Designing a minibinder against a PrcB C-terminal domain-containing protein

A phenylalanine stands where an isoleucine-rich strand of the target gives way to a loop of small residues. The target is a bacterial PrcB C-terminal domain-containing protein, and the binder was a 92-residue miniprotein. All structures and effects on binding described here came from computer prediction, with no laboratory measurement behind them.

Target sequence: MKAIFNFVIAISLLSTATVHADTIKKTAFETIDKGVYSQYEENNRQHIIEIYNQDEWQEFWNQHTSGTFPLPELPEIDFQKYFILIAIDEIRSSGGYTLEIKEIAIDTAFENRPFEIAIIINFPGSAAGTTAALTRPYHIVKIKK

Starting binder sequence: MEVEEERRGDEFIKIIRYPKISRNGRKITIEITIEEKSRERAERIAEAIVEIFRRADEGGISEEEIEEYLRERLSEEDAERALEVVRYVLRQ

Structure prediction before any mutation:
């Protein structure tokens, strides 16, 4: 029997039958970048980063791509129309881990536009961890305001 | 918290959806997917994880209590994997 236990951790946003969730709506998003080799080293715990302006975006991108040659260009984002969400994992000592934003839902009935995020995190089985490499899985998306 | 089961080919999938407030103050729901060829194995792992999340919500649970609970109920292999998942989720 295959003992591979695929821990796909997804943060899922469900619009259940509860009354207070009726205005929250699944929202389209576009991937800017996704992979396993972020060089972002702050807060070695998984977290969600929200970016609403050019200075924050440049600062994150510089850290995220540090040490890469040639240095990747900062993707252009119109922050009058969009904001950025980043899901980023812990620093891992091996390959096989991945992270993906599954769903985003925004409640546009409120001025501060609260949102919920579903994230899938793949935990490799012990047999799947074949590379000893530092990785930090990530998924960067843009979302219309 | 919600738990679902699906069958996908010859595998059984248990899905645990655990809502919480992230460090940024946002509501997040973490979805854990357990995929196994044995329904019994998937069920045991899911039940153990769910119970730990219930205890965390009710009054908290220490790292030592988590490890003890998992190792008492699961094989060493499954307990190690479940422990990794639980630690990750509860630290968010």
């Amino acid at each position: 029997m295959k003992a591979i236990f695929n821990f796909v951790i997804a943060i899922s946003l469900l619009s259940t039958a509860t009354v207070h969730a009726d205005t929250i709506k699944k929202t389209a998003f576009e991937t800017i970048d996704k992979g396993v080799y972020s060089q972002y080293e702050e807060n070695n715990r998984q977290h969600i980063i929200e970016i609403y302006n050019q200075d924050e975006w440049q600062e994150f991108w510089n850290q995220h791509t540090s040490g890469t040659f040639p240095l990747p260009e900062l993707p252009e984002i119109d922050f009058q129309k969009y904001f950025i969400l980043i899901a980023i994992d812990e620093i891992r000592s091996s390959g096989g881990y991945t992270l993906e934003i599954k769903e985003i839902a925004i409640d546009t009935a409120f001025e501060n536009r609260p949102f919920e995020i579903a994230i899938i995190i793949n935990f490799p089985g012990s047999a799947a961890g074949t590379t000893a490499a530092l990785t930090r899985p990530y998924h960067i998306v843009k979302i219309k305001k | 918290m919600e738990v679902e089961e699906e069958r996908r080919g010859d595998e059984f999938i248990k899905i645990i959806r655990y809502p919480k407030i992230s460090r940024n103050g946002r509501k997040i729901t973490i979805e854990i997917t357990i995929e196994e060829k044995s329904r019994e194995r998937a069920e045991r792992i899911a039940e153990a994880i769910v119970e730990i999340f219930r205890r965390a919500d009710e009054g908290g649970i220490s790292e030592e209590e988590i490890e003890e609970y998992l190792r008492e109920r699961l094989s060493e292999e499954d307990a190690e994997r479940a422990l990794e998942v639980v630690r990750y989720v509860l630290r968010q």

Each variant was made from the working design, the best so far, and ranked against it. Substitutions are always in the binder. The starting design had no reliably predicted placement on the target.

The first variant combined K27→R and I30→Q in the binder's third strand, and it ranked far higher. A definite pose appeared. Binder R27 lay against target E116 and paired its backbone with target I117, while binder Q30 touched target I9 and hydrogen-bonded to target Q46. Arginine suits an acidic neighbour, and glutamine offers hydrogen bonds that isoleucine's side chain cannot, though either substitution could have driven the gain. Both were carried forward.

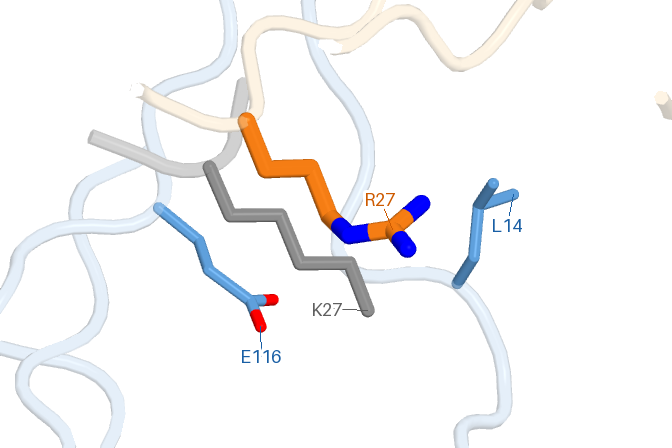
K27→R near target L14 and E116, with the old side chain in gray, the new one in orange and target residues in blue. The close-ups each come from a single predicted structure, whose polar contacts are dashed; a bond that most other predictions lack is treated as absent in the text.

E31→Y, in the same strand, ranked far higher. The glutamate had formed a salt bridge with target K102 and paired its backbone with target I9 and A10. In a shifted pose, the tyrosine packed against target K102, A118, I119 and I120 and paired with I119 and I121 instead. Binder I28, T33 and K37 also gained packing. A broad ring covering nonpolar surface was apparently worth more than the salt bridge, and this became the working design.

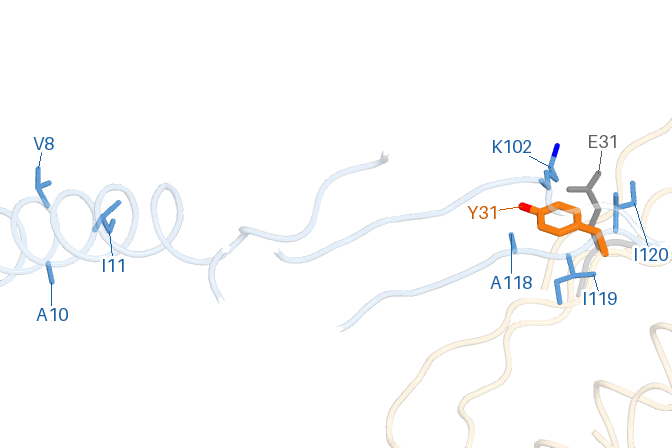
E31→Y with target V8, A10, I11, K102, A118, I119 and I120.

K14→V, in the second strand, ranked lower. Neither side chain kept steady contact with the target, yet the pose moved. Binder I28 traded target I117 for I48, and binder T33 left target I120. The effect was presumably indirect, and the contacts do not reveal its cause.

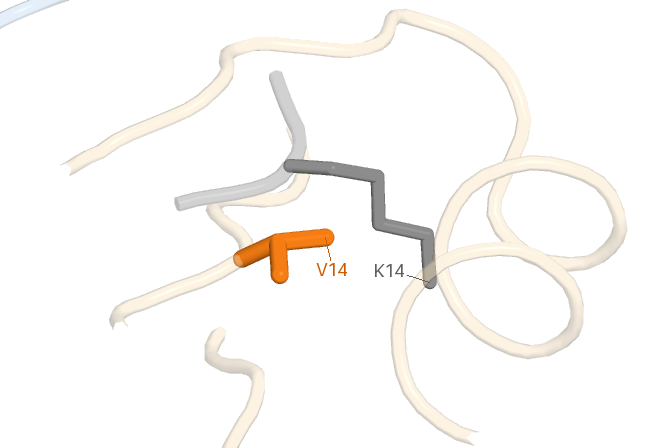
K14→V, with no target residue near enough to draw.

Together, R27→E, T33→S and E84→D ranked lower. The salt bridge from binder R27 to target E116 became a meeting of two negative charges. Binder S33 kept the threonine's contacts with target I120, I121 and N122. In the third helix, the shorter D84 still reached target Y97 and F123 but lost the salt bridge to target R92. Repulsion at position 27 is a plausible cause, although it was not isolated.

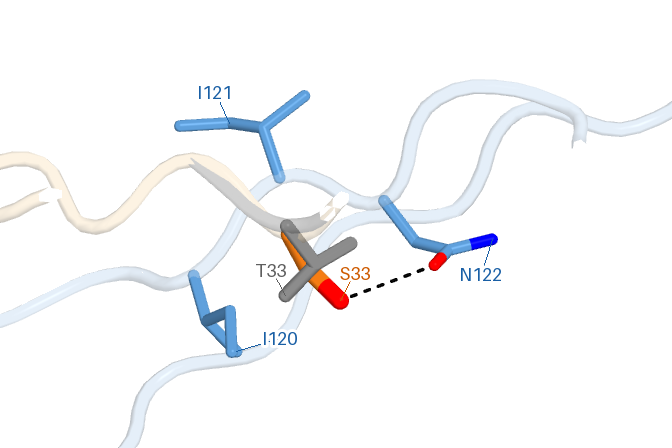
T33→S with target I120, I121 and N122, the old binder laid onto the new pose.

The variant with Y31→F ranked lower. The ring still covered target A118, I119 and I120, but it left K102 and touched I11 as the pose shifted, and binder T33 lost its packing on target I120. The tyrosine hydroxyl had shown no hydrogen bond to the target, so the loss may reflect the altered seating more than any bond made by that group.

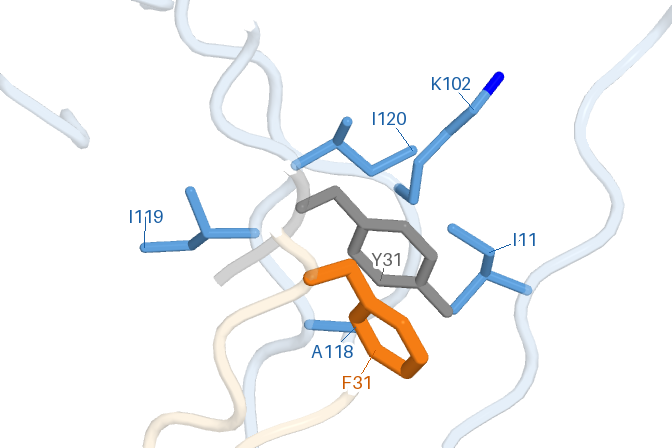
Y31→F with target I11, K102, A118, I119 and I120.

Pairing E84→N with Y88→F, both in the third helix, gave a variant that ranked far lower. Binder E84 had formed a salt bridge with target R92, hydrogen-bonded to Y97 and packed on Y97 and F123, whereas asparagine only grazed F123. Binder F88 kept much of the tyrosine's packing but, without a hydroxyl, lost the hydrogen bonds to target Q46 and D89. These polar links probably helped seat the helix.

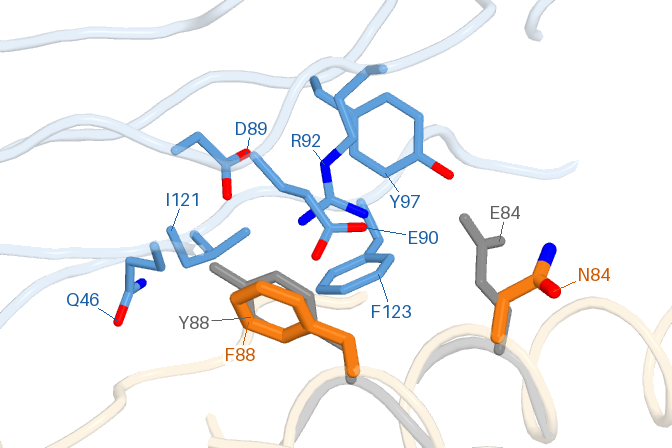
Y88→F and E84→N with target Q46, D89, E90, R92, Y97, I121 and F123.

With T33→G, Y88→K and Q92→H, the design ranked far lower, and the prediction no longer settled on a pose. Glycine removed the side chain that had met target I120 and N122, and it tends to loosen strands. Lysine replaced a ring that had spanned target D89, E90, R92, I121 and F123, and histidine replaced a glutamine resting on target Q46. The blame cannot be divided among them.

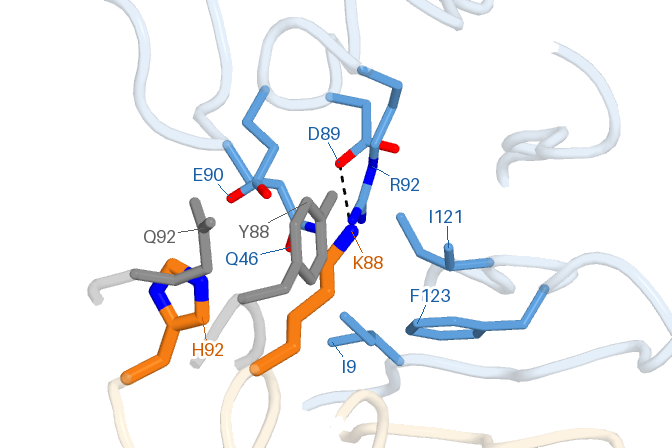
Y88→K and Q92→H with target I9, Q46, D89, E90, R92, I121 and F123.

Y18→K, in the second strand, ranked about level with the working design. Neither residue engaged the target consistently. The pose shifted, with binder K20 gaining hydrogen bonds to target Q46 while binder Y31 lost target K102, and the gains and losses seemed to cancel. The substitution was not kept.

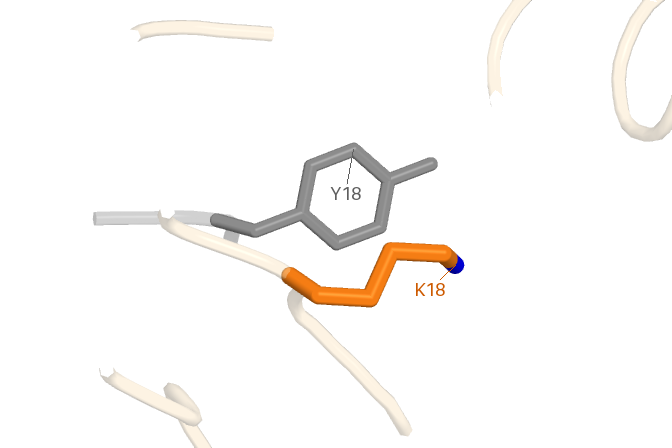
Y18→K, with no target residue within drawing range.

Y31→H with E84→I ranked far lower and left no dependable pose. Histidine offered a smaller, more polar ring to the surface around target A118 and I120, and isoleucine could not reproduce the glutamate's bonds to target R92 and Y97. Disturbing the strand and the helix at once may have left too little to position the binder.

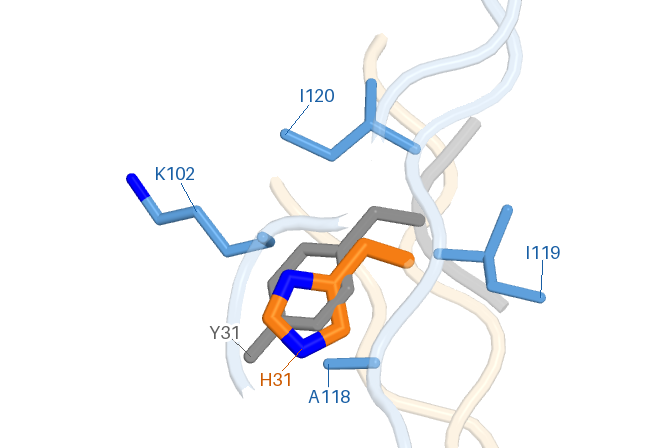
Y31→H with target K102, A118, I119 and I120.

A variant carrying R26→H, Y31→K and K37→R ranked lower. Binder H26 exchanged a salt bridge to target E50 for a hydrogen bond and added packing on target I48 and I117. Binder K31 kept its backbone pairing but packed only on target I120, while R37, in a loop, hardly reached target A127, where the lysine had rested. Reduced coverage at position 31 is a likely contributor.

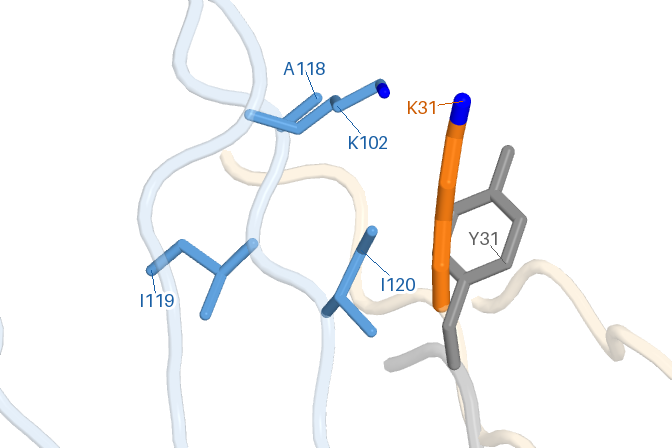
Y31→K with target K102, A118, I119 and I120.

The combination of R7→K, T33→Y and E35→P ranked higher. Position 7, in the first strand, made no lasting target contact before or after. Binder Y33 packed on target I120 and N122 as threonine had, lost the hydrogen bond to N122, and extended the backbone pairing to F123. Binder E35 had only brushed target G125 and S126, but proline settled against F123, P124 and G125, its compact ring plausibly suiting that loop. Binder E84 lost its salt bridge to target R92, suggesting that this link was dispensable. No substitution could be credited alone, and all three entered the working design.

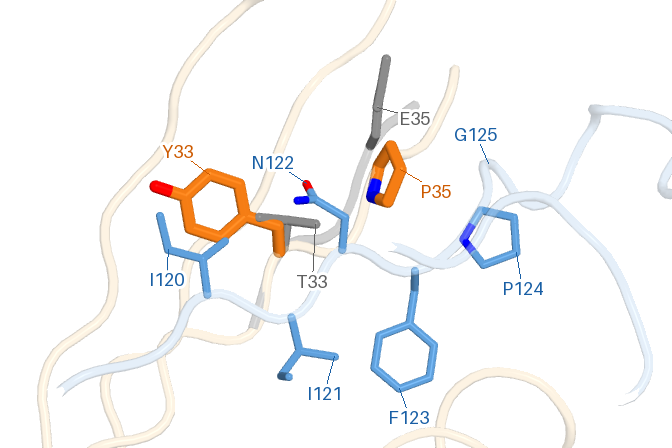
T33→Y and E35→P with target I120, I121, N122, F123, P124 and G125.

I28→E, Y33→F and E84→T together ranked far lower. The binder took a different pose. Binder I28 had packed on target I117 and I119, whereas glutamate kept only I119 and formed a salt bridge with target K102. Binder F33 moved from target I120 and N122 to I48 and E116, and T84 left target Y97 and F123 for I24. A charge facing the target's isoleucines may have disfavoured the earlier alignment.

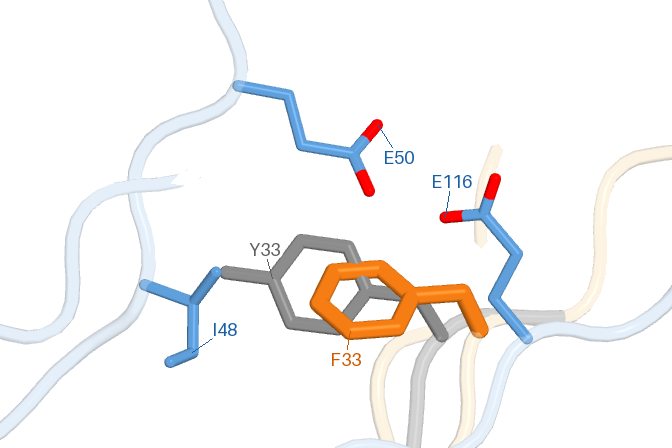
Y33→F with target I48, E50 and E116, the old binder laid onto the new pose.

Introducing E11→P and Q30→M produced a design that ranked lower. Binder M30 still packed on target I119 but gave up the hydrogen bond to target Q46. In the second strand, position 11 lost only a glancing contact with target G125, though proline can distort a strand. The pose shifted, and binder I28 and T29 lost packing on target I117 and A118. Either substitution might be responsible.

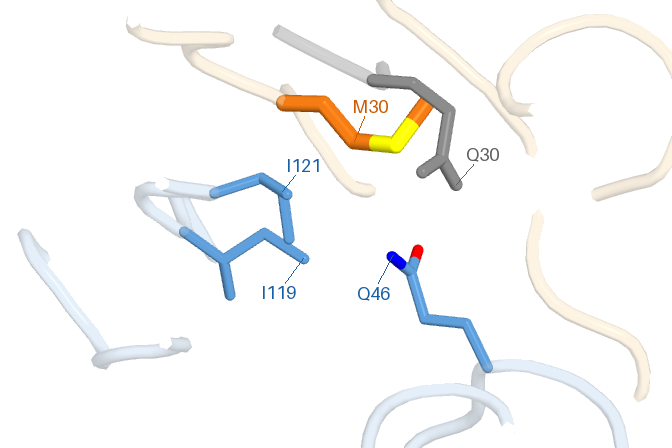
Q30→M with target Q46, I119 and I121.

R23→M with Y31→T ranked far lower. In a binder loop, methionine removed a positive charge near target R45 and packed on target H47, which looks harmless. Binder T31 retained the backbone pairing and touched target I120 but no longer covered K102 or A118, and binder I28 and T29 lost packing too. The smaller side chain at 31 is the likelier cause.

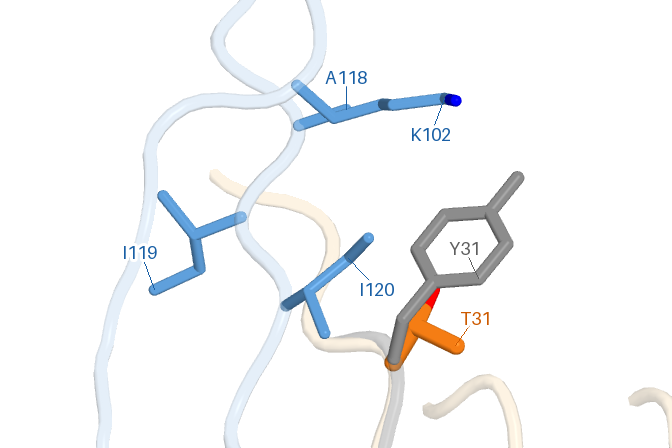
Y31→T with target K102, A118, I119 and I120.

Y31→F, tried on the present working design, ranked about the same. Phenylalanine matched the tyrosine's packing on target K102, A118 and I120 and its backbone pairing with I119 and I121. The substitution had ranked lower earlier, when the pose shifted, so perhaps Y33 and P35 now steadied the strand enough for the ring alone to serve. Tyrosine was retained.

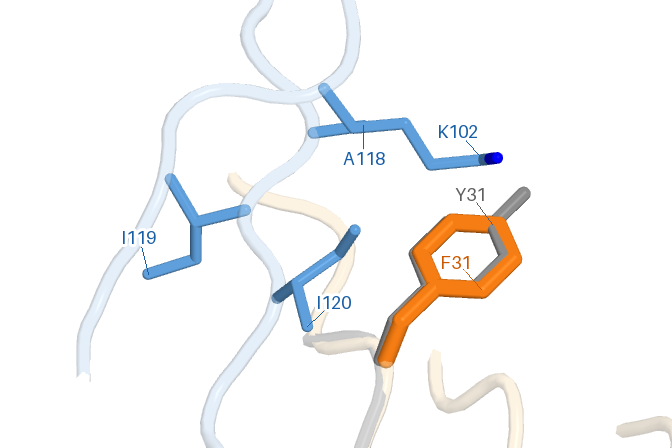
Y31→F with target K102, A118, I119 and I120.

The ranking was essentially unchanged by R26→K, in the third strand. Lysine preserved both the salt bridge to target E50 and the packing on target F115, suggesting that either long, positive side chain could do the job. Arginine stayed.

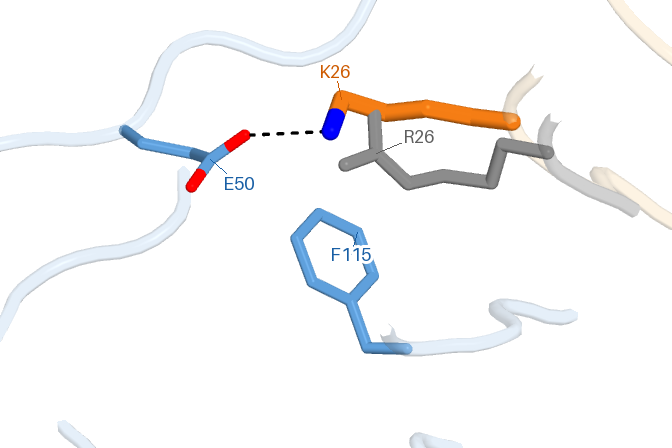
R26→K with target E50 and F115.

R41→K, in the first helix, also ranked about the same. The arginine had hydrogen-bonded to target S126, while lysine found no steady partner. That peripheral bond apparently contributed little to predicted binding, and the working design stood.

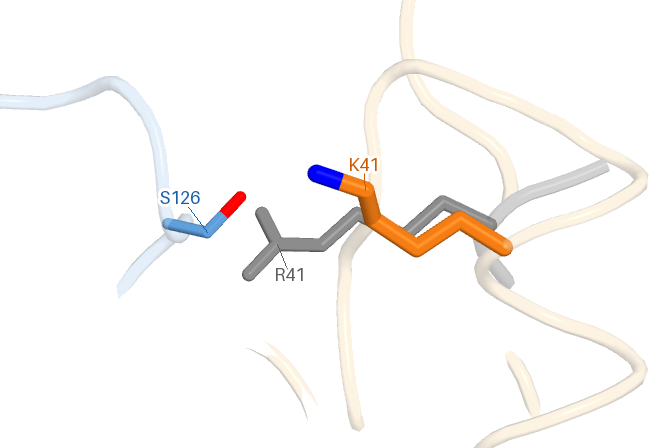
R41→K with target S126.

When Y33→W, E84→G and Y88→I were combined, the variant ranked far lower. Binder W33 kept target I120 and the backbone pairing but lost N122. Binder G84 gave up the hydrogen bond to target Y97 and the packing on F123, and glycine also tends to weaken helices. Binder I88 lost the hydrogen bonds to target Q46 and D89 and its contact with F123. Other binder residues reached F123 in the shifted pose, seemingly without making up for these losses.

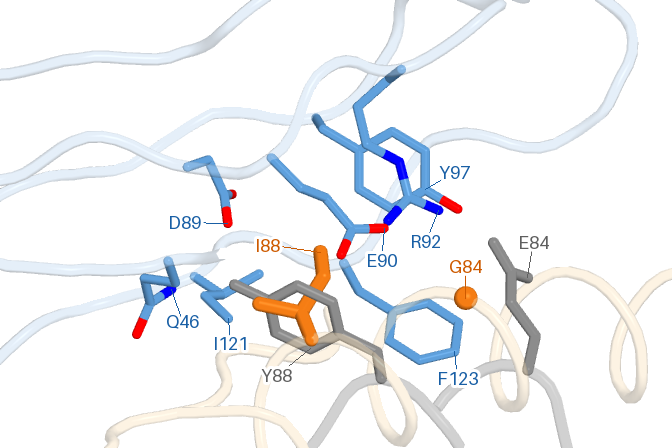
Y88→I and E84→G with target Q46, D89, E90, R92, Y97, I121 and F123.

R23→K ranked on a par with the working design. The arginine had sat near the similarly charged target R45, while lysine had no persistent target contact. That repulsion was probably minor, and the substitution was not adopted.

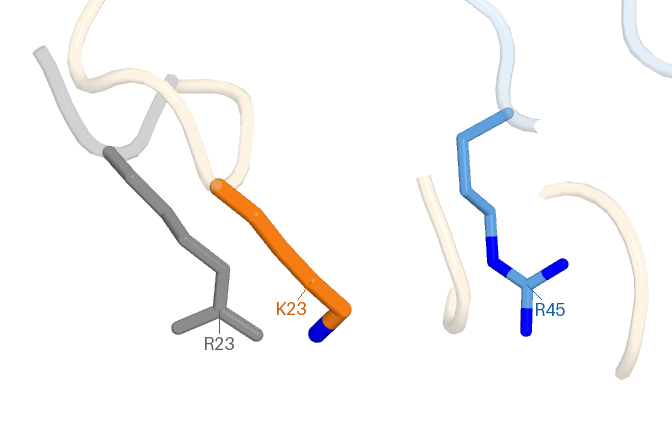
R23→K with target R45.

The best design overall therefore carried R7→K, K27→R, I30→Q, E31→Y, T33→Y and E35→P. It ranked far higher than the start and had a confidently predicted interface.

Final binder sequence: MEVEEEKRGDEFIKIIRYPKISRNGRRITQYIYIPEKSRERAERIAEAIVEIFRRADEGGISEEEIEEYLRERLSEEDAERALEVVRYVLRQ

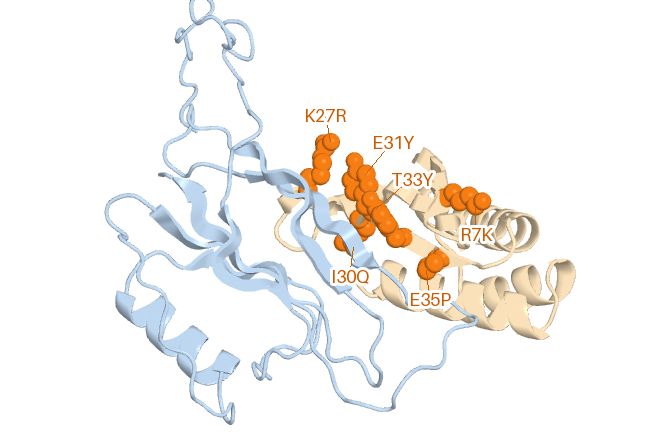
The whole final complex, with the target in pale blue, the binder in pale orange and the side chains that differ from the start as orange spheres.

The predictions favor a binder that lays a strand along target I117 to F123, paired through the backbones of binder positions 27, 29, 31 and 33. The clearest side-chain preference is an aromatic ring at 31, over target K102, A118 and I120, with tyrosine the safer choice and phenylalanine tolerated in the final context. Positive residues at 26 and 27 complement target E50 and E116, isoleucines at 28 and 32 meet the target's nonpolar side chains, and glutamine at 30 bonds to target Q46. Tyrosine at 33 and proline at 35 were favored as part of a group and carry the contact into the target's loop.

The predictions also favor a helix that closes around target F123, with binder E84 hydrogen-bonding to target Y97, V85 adding packing, and Y88 supplying both a ring and hydrogen bonds to target Q46 and D89. Every variant that altered 84 or 88 ranked lower or far lower, though neither position was changed alone. The modelled results argue against small or charged residues at 31 and, more tentatively, against acids at 27 or 28 and glycine at 33 or 84. Exchanging arginine for lysine at 23, 26 or 41 made little predicted difference.